# Reshaping a minibinder for RNA polymerase subunit sigma

The target is RNA polymerase subunit sigma.

Target sequence: MSDLSDEALMERVQKGETHLLELLIKRYEKPLFAYAFRVVQQRNAAEDAFQETFLRVFRKRDSYKVGALFRPWLYTICLNTCRDALRARSRRPEAELEKAALFVADAQPGPETLSSQTMLAERIRTAIERLPDKQREVFLLSYYQQLQYPEISEILEIPVGTVKSRMFHASRFLAEQLKDYRES

Starting binder: MLKNFKTKREREEYEYLQDVEEIAKEYTDDPEEIEYLLLIQLYLLLVREGNIPSKQAAINFIEAYFQ

Every structure and outcome here reflects a computer prediction of the interface, not an experimental measurement.

## 1. Tyr16→Ser, Glu33→Val, Arg48→Gln

Applying Tyr16→Ser, Glu33→Val and Arg48→Gln to the starting binder, our template, gives a far poorer predicted binder. In the template, Tyr16 rests against target Ser142, Tyr143 and Met167, Glu33 forms a salt bridge with target Arg172, and Arg48 hydrogen-bonds to the backbone of target Tyr143. The mutant cannot be placed reliably, perhaps because it sheds a ring and two charges at once. The template stays.

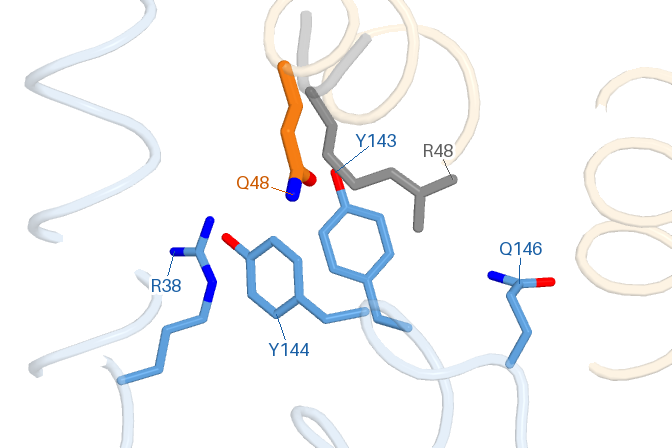
Binder Arg48→Gln, overlaid on the template's pose, with the old side chain gray, the new one orange and target Tyr143, Tyr144 and Gln146 blue. Only one of the repeated predictions is pictured each time, with dashes for its possible hydrogen bonds; the description keeps to bonds found in a majority of the models.

## 2. Tyr43→Phe, Leu44→Phe

With Tyr43→Phe and Leu44→Phe in helix 2, computed binding drops sharply. Template Tyr43 lies against target Tyr181, while Leu44 nestles against target Ile124 and Tyr143. A rigid ring may fit badly in leucine's place, but the mutant's position is uncertain and either substitution could be responsible. Neither is kept.

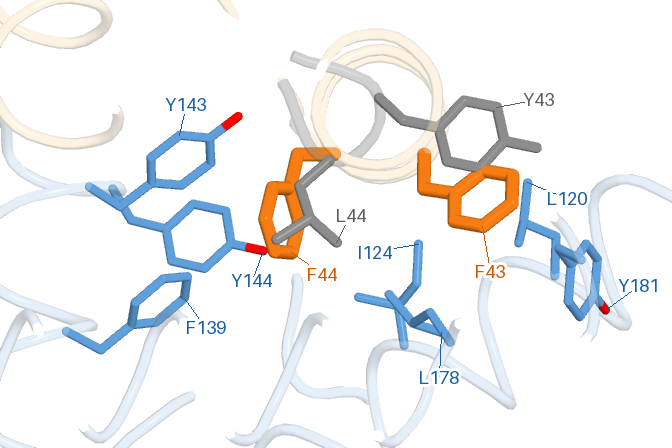
Binder Leu44→Phe and Tyr43→Phe with target Ile124, Phe139, Tyr143 and Tyr181.

## 3. Glu21→Tyr, Tyr36→Asp, Glu49→Asp

Combining Glu21→Tyr, Tyr36→Asp and Glu49→Asp is predicted to be helpful, and this mutant becomes the template. Binder positions 21 and 49 make no lasting contact. Tyr36 had touched target Ala175, Lys179 and Arg182, whereas Asp36 only grazes Arg182. Elsewhere, binder Leu37, Leu39 and Arg48 gain contacts while Glu12 and Tyr16 lose some. This exchange does not clearly explain the gain.

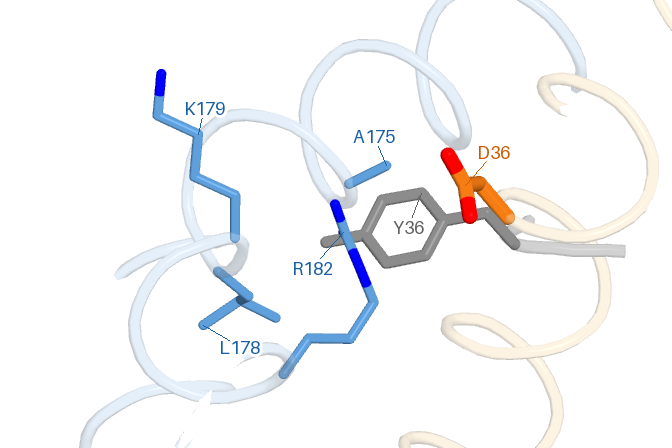
Binder Tyr36→Asp with target Ala175, Lys179 and Arg182.

## 4. Glu26→Lys, Glu33→Ile

The pair Glu26→Lys and Glu33→Ile is predicted to be very harmful and is dropped. Template Glu26 sits at the edge of target Lys164, and Glu33 pairs with target Arg172. No dependable complex emerges, but trading two acids for a positive charge and a hydrocarbon plausibly suits this basic patch poorly.

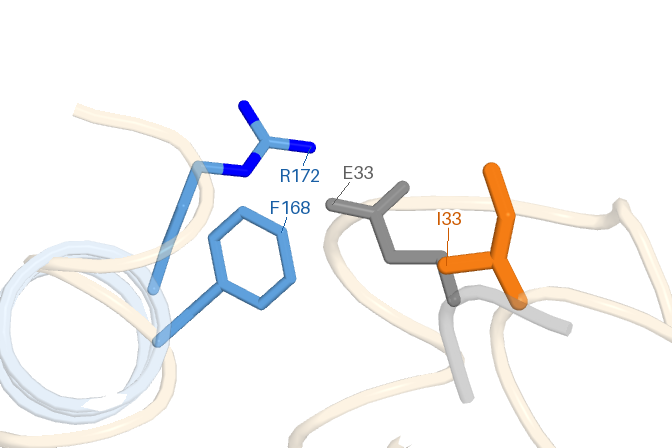
Binder Glu33→Ile, overlaid on the template's pose, with target Phe168 and Arg172.

## 5. Glu26→Gln, Glu33→Leu, Ile40→Tyr, Leu44→Met

Glu26→Gln, Glu33→Leu, Ile40→Tyr and Leu44→Met make a much poorer predicted binder, so the template stands. The same acids disappear, and two branched hydrophobic residues change shape: Ile40, against target Ala175 and Leu178, and Leu44, against target Ile124 and Tyr143. Without a trustworthy placement, lost charge pairing and crowding both remain possible causes.

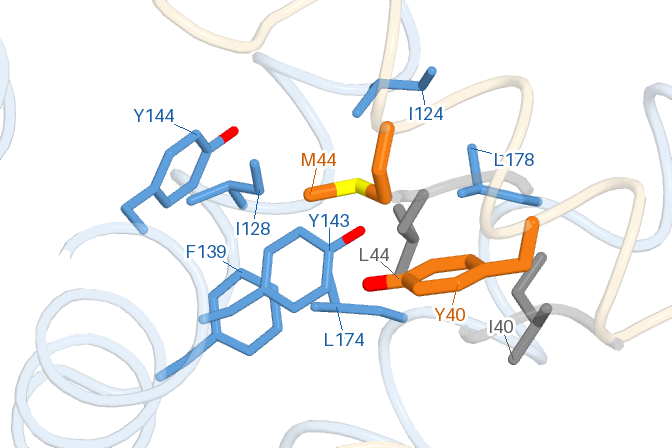
Binder Leu44→Met and Ile40→Tyr with target Ile124, Phe139, Tyr143 and Leu178.

## 6. Tyr27→Phe, Leu45→Tyr, Val47→Ile, Gly50→Asn

After Tyr27→Phe, Leu45→Tyr, Val47→Ile and Gly50→Asn, computed binding goes down, and none is retained. Binder Phe27 still meets target Ser165 and Phe168, and position 45 stays marginal. However, Ile47 loses target Ala121, and the loop's backbone hydrogen bond from position 50 to target Gln117 disappears. Glycine may permit a turn that asparagine holds less readily, though binder Asp19 and Ile23 also lose contacts.

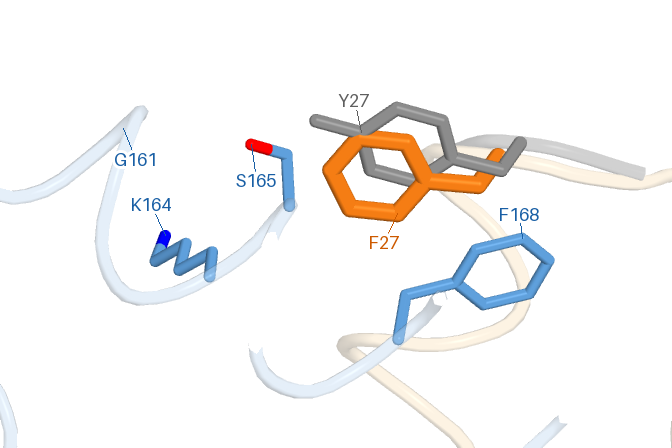
Binder Tyr27→Phe with target Lys164, Ser165 and Phe168.

## 7. Asp36→Tyr, Leu39→Tyr, Pro53→Ala, Ile62→Tyr

Asp36→Tyr, Leu39→Tyr, Pro53→Ala and Ile62→Tyr yield a better predicted binder, which becomes the template. Restored Tyr36 hydrogen-bonds to the backbone of target Ala175 and lies along Lys179 and Arg182. Binder Ala53, which unlike proline has a backbone NH, gains a backbone hydrogen bond with target Gln117. Binder Tyr39 only skims the target, and Tyr62 has no stable contact. No substitution can be credited alone.

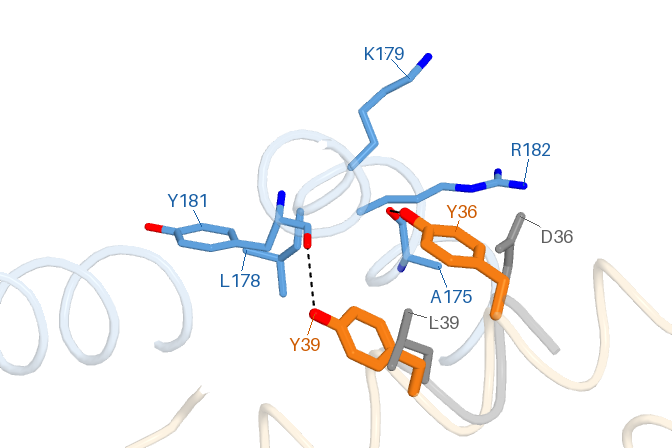
Binder Asp36→Tyr and Leu39→Tyr with target Ala175, Lys179, Tyr181 and Arg182.

## 8. Tyr16→His, Asp19→Tyr, Ile40→Met

Tyr16→His, Asp19→Tyr and Ile40→Met send computed binding steeply down and are discarded. Binder His16 loses tyrosine's hold on target Ser142, Tyr143 and Met167, and Tyr19 merely brushes target Tyr149, where aspartate sat snugly. Binder Met40 keeps its neighbours and adds target Leu174, so the weakened helix 1 contacts seem the likelier cause.

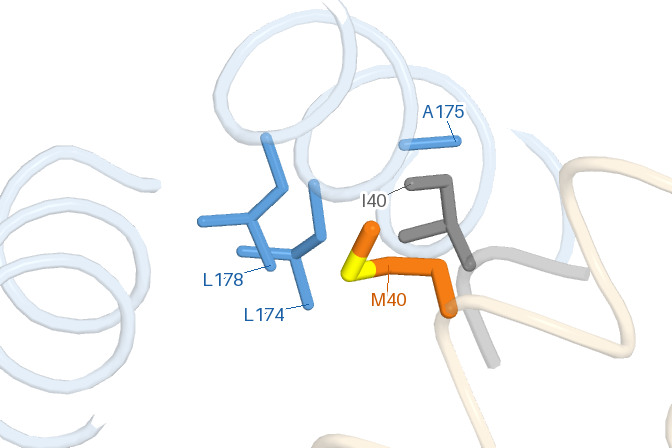
Binder Ile40→Met with target Leu174, Ala175 and Leu178.

## 9. Thr28→Glu, Tyr36→Asp, Leu37→Tyr, Leu45→Phe

Together, Thr28→Glu, Tyr36→Asp, Leu37→Tyr and Leu45→Phe are predicted to be severely harmful, leaving no reliable complex and the template unchanged. Template Leu37 fits against target Phe168, Ser171 and Arg172, with binder Thr28 alongside, and Leu45 meets target Tyr143. Since mutant 3 accommodates Asp36, suspicion falls more on the bulky rings or the new loop charge.

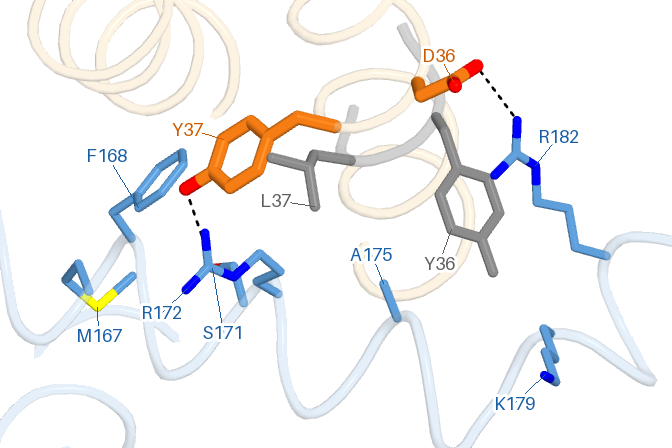
Binder Leu37→Tyr and Tyr36→Asp with target Phe168, Ser171, Arg172 and Ala175.

## 10. Ile23→Leu, Tyr39→Phe

The mutant carrying Ile23→Leu and Tyr39→Phe is a poorer predicted binder and is set aside. Leu23 retains target Tyr149, Lys164, Met167 and Phe168, and binder Phe39 remains peripheral. Farther away, binder Arg48 loses target Gln146, and Ala53 loses its hydrogen bond to target Gln117. A subtle shift is possible, but the local contacts explain little.

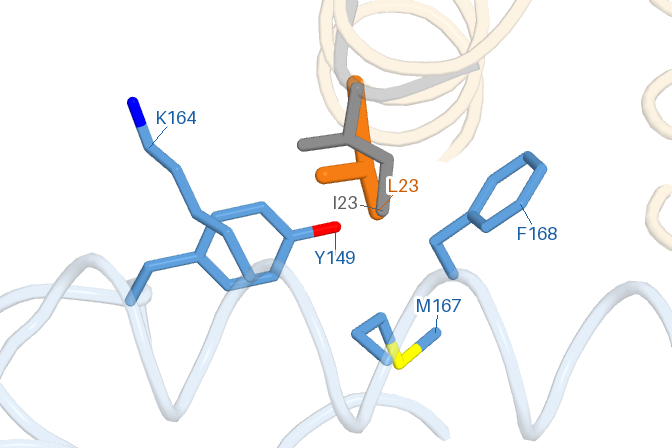
Binder Ile23→Leu with target Tyr149, Lys164, Met167 and Phe168.

## 11. Tyr39→Leu, Tyr43→Leu, Ala53→Pro

Tyr39→Leu, Tyr43→Leu and Ala53→Pro are predicted to be harmless, but offer no gain, so the template stays. Binder position 39 gives up only glancing contacts, and Leu43 reaches target Leu120 and Tyr181 as tyrosine does. Pro53 exchanges a hydrogen bond for close contact with target Gln117 and Leu120, possibly an even trade.

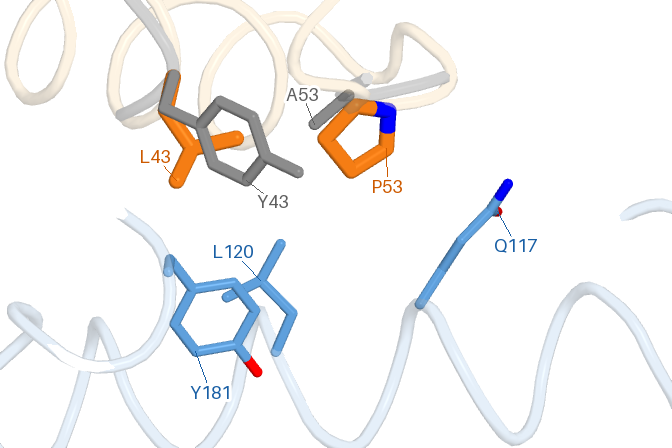
Binder Tyr43→Leu and Ala53→Pro with target Gln117, Leu120 and Tyr181.

## 12. Leu37→Lys, Arg48→Ser

With Leu37→Lys and Arg48→Ser, computed binding falls heavily, and both are rejected. Lysine brings a charge to where leucine covers target Phe168. Serine is probably too short to copy arginine's reach across target Tyr143, Tyr144 and Gln146. Either could explain why the mutant has no well-defined position on the target.

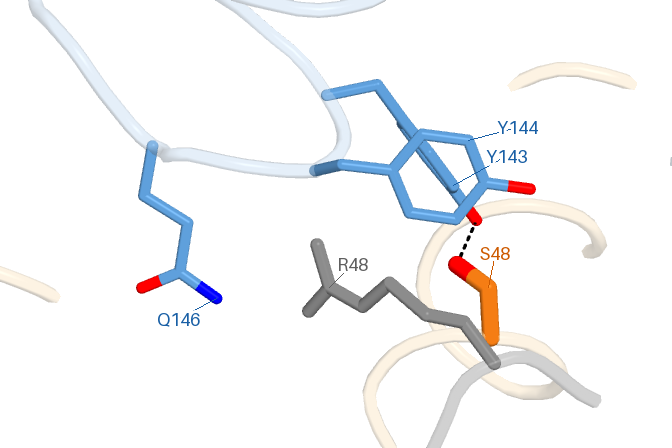
Binder Arg48→Ser with target Tyr143, Tyr144 and Gln146.

## 13. Tyr39→Leu, Tyr43→Leu

On their own, Tyr39→Leu and Tyr43→Leu leave computed binding about level, and the template is retained. Binder Leu39 again lacks a stable contact, while Leu43 keeps target Leu120 and Tyr181, so neither ring appears essential. Comparison with mutant 11 suggests that alanine and proline serve similarly at binder position 53.

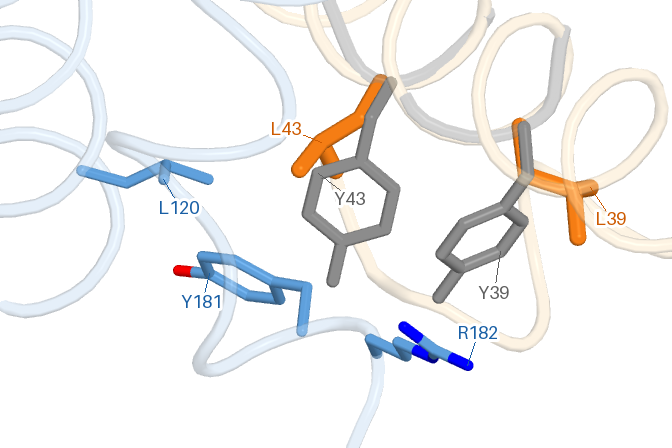
Binder Tyr43→Leu and Tyr39→Leu with target Leu120, Tyr181 and Arg182.

## 14. Asp19→Leu, Thr28→Ala

Asp19→Leu and Thr28→Ala produce a far poorer predicted binder and are not adopted. Leu19 still leans on target Tyr149, and Ala28 loses only a faint touch on target Arg172. The contacts do not account for so large a drop. The original polar side chains might support the binder's own shape or charge balance.

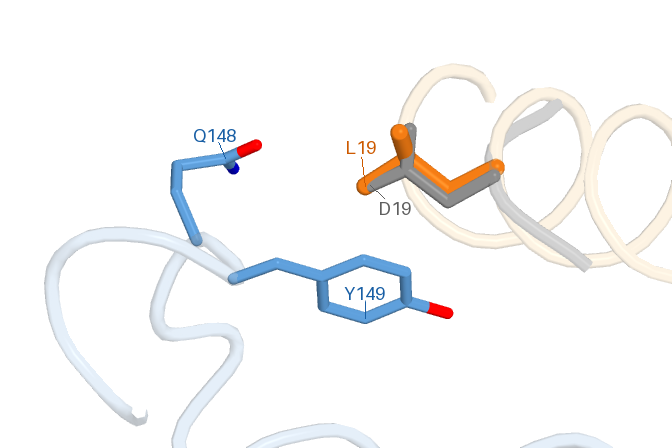
Binder Asp19→Leu with target Gln148 and Tyr149.

## 15. Leu42→Ile, Asn51→Leu

When Leu42→Ile and Asn51→Leu are introduced, computed binding goes up, making this mutant the template. Before and after, binder position 42 in helix 2 has no persistent target contact, and loop position 51 just grazes target Gln117. No new contact explains the gain, which may be indirect.

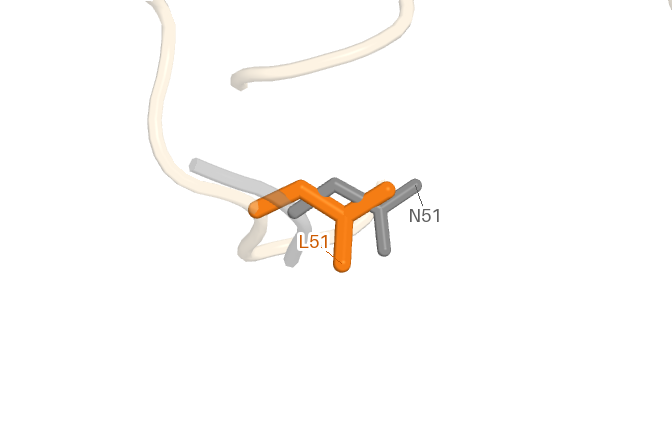
Binder Asn51→Leu, with no target residue near enough to draw.

## 16. Glu12→Leu, Tyr27→His, Leu44→Phe, Arg48→Lys

The set Glu12→Leu, Tyr27→His, Leu44→Phe and Arg48→Lys is predicted to be very harmful, so the template remains. All four alter contacts: Glu12 with target Gln146, Tyr27 with target Phe168, and Leu44 and Arg48 with target Tyr143. As in mutant 2, binder Phe44 accompanies an unresolved complex, which suggests crowding without isolating it.

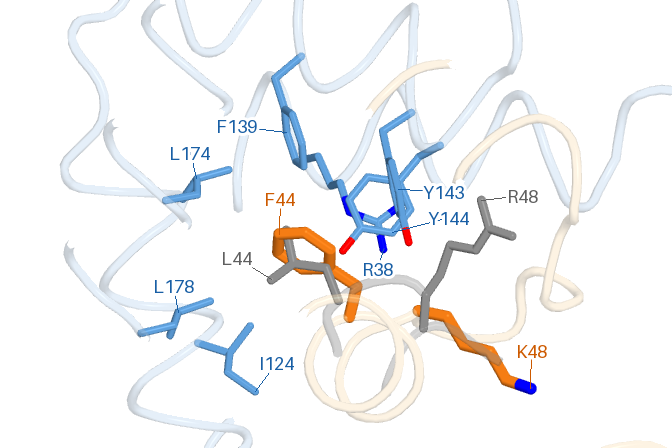
Binder Leu44→Phe and Arg48→Lys with target Ile124, Phe139, Tyr143 and Tyr144.

## 17. Leu2→Glu, Tyr43→Leu, Ile52→Pro

Leu2→Glu, Tyr43→Leu and Ile52→Pro give a comparable predicted binder and are not carried forward. Binder position 2 has no lasting contact, and Leu43 settles against target Tyr181. Pro52 eases away from target Gln117, but a new backbone hydrogen bond to it from binder Leu51 may compensate.

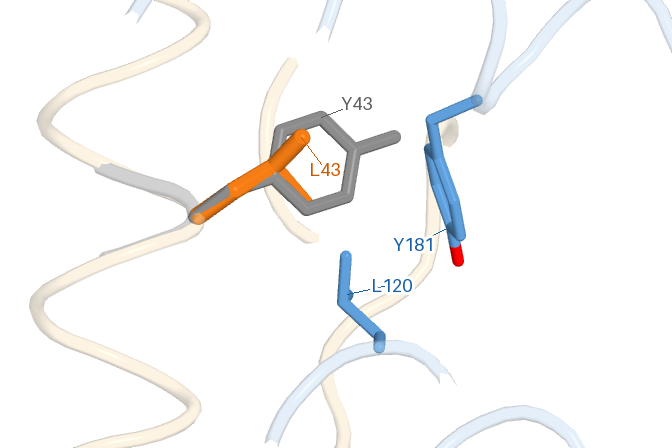
Binder Tyr43→Leu with target Leu120 and Tyr181.

## What this target wants from a binder

Mutant 15 is the best design overall, a far better predicted binder than the start. It carries Glu21→Tyr, Leu39→Tyr, Leu42→Ile, Glu49→Asp, Asn51→Leu, Pro53→Ala and Ile62→Tyr.

Final binder: MLKNFKTKREREEYEYLQDVYEIAKEYTDDPEEIEYLLYIQIYLLLVRDGLIASKQAAINFYEAYFQ

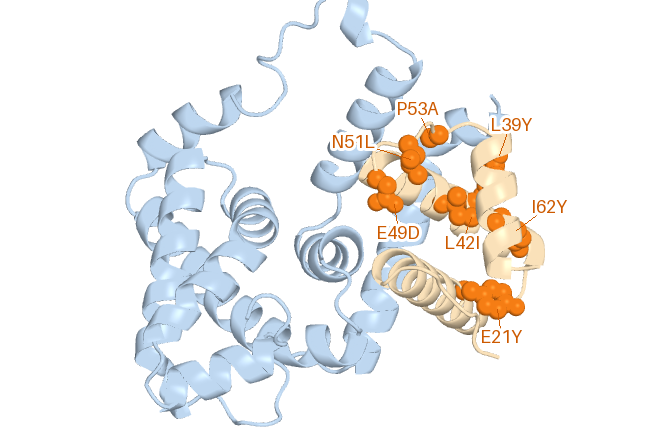
The final complex, with the target pale blue, the binder pale orange and side chains that differ from the start as orange spheres.

On binder helix 1, the predictions favor aromatic Tyr16 against target Tyr143 and Met167, Asp19 beside target Tyr149, and branched Ile23 and aromatic Tyr27 around target Phe168. On helix 2, they favor an acid at position 33 facing target Arg172, and aliphatic side chains at 37, 40, 44, 45 and 47 along the largely hydrophobic surface. Long Arg48 reaches the backbone of target Tyr143. Tyr36 adds a hydrogen bond to target Ala175, though it appears dispensable.

Binder positions 39, 43, 52 and 53 tolerate some variation, and every predicted gain includes changes at or beyond the interface's rim. The predictions disfavor combinations that remove the acid at 33, replace Tyr16, Asp19 or Arg48, or put rings at 37, 40 or 44. Because the substitutions come in groups, these preferences remain inferences.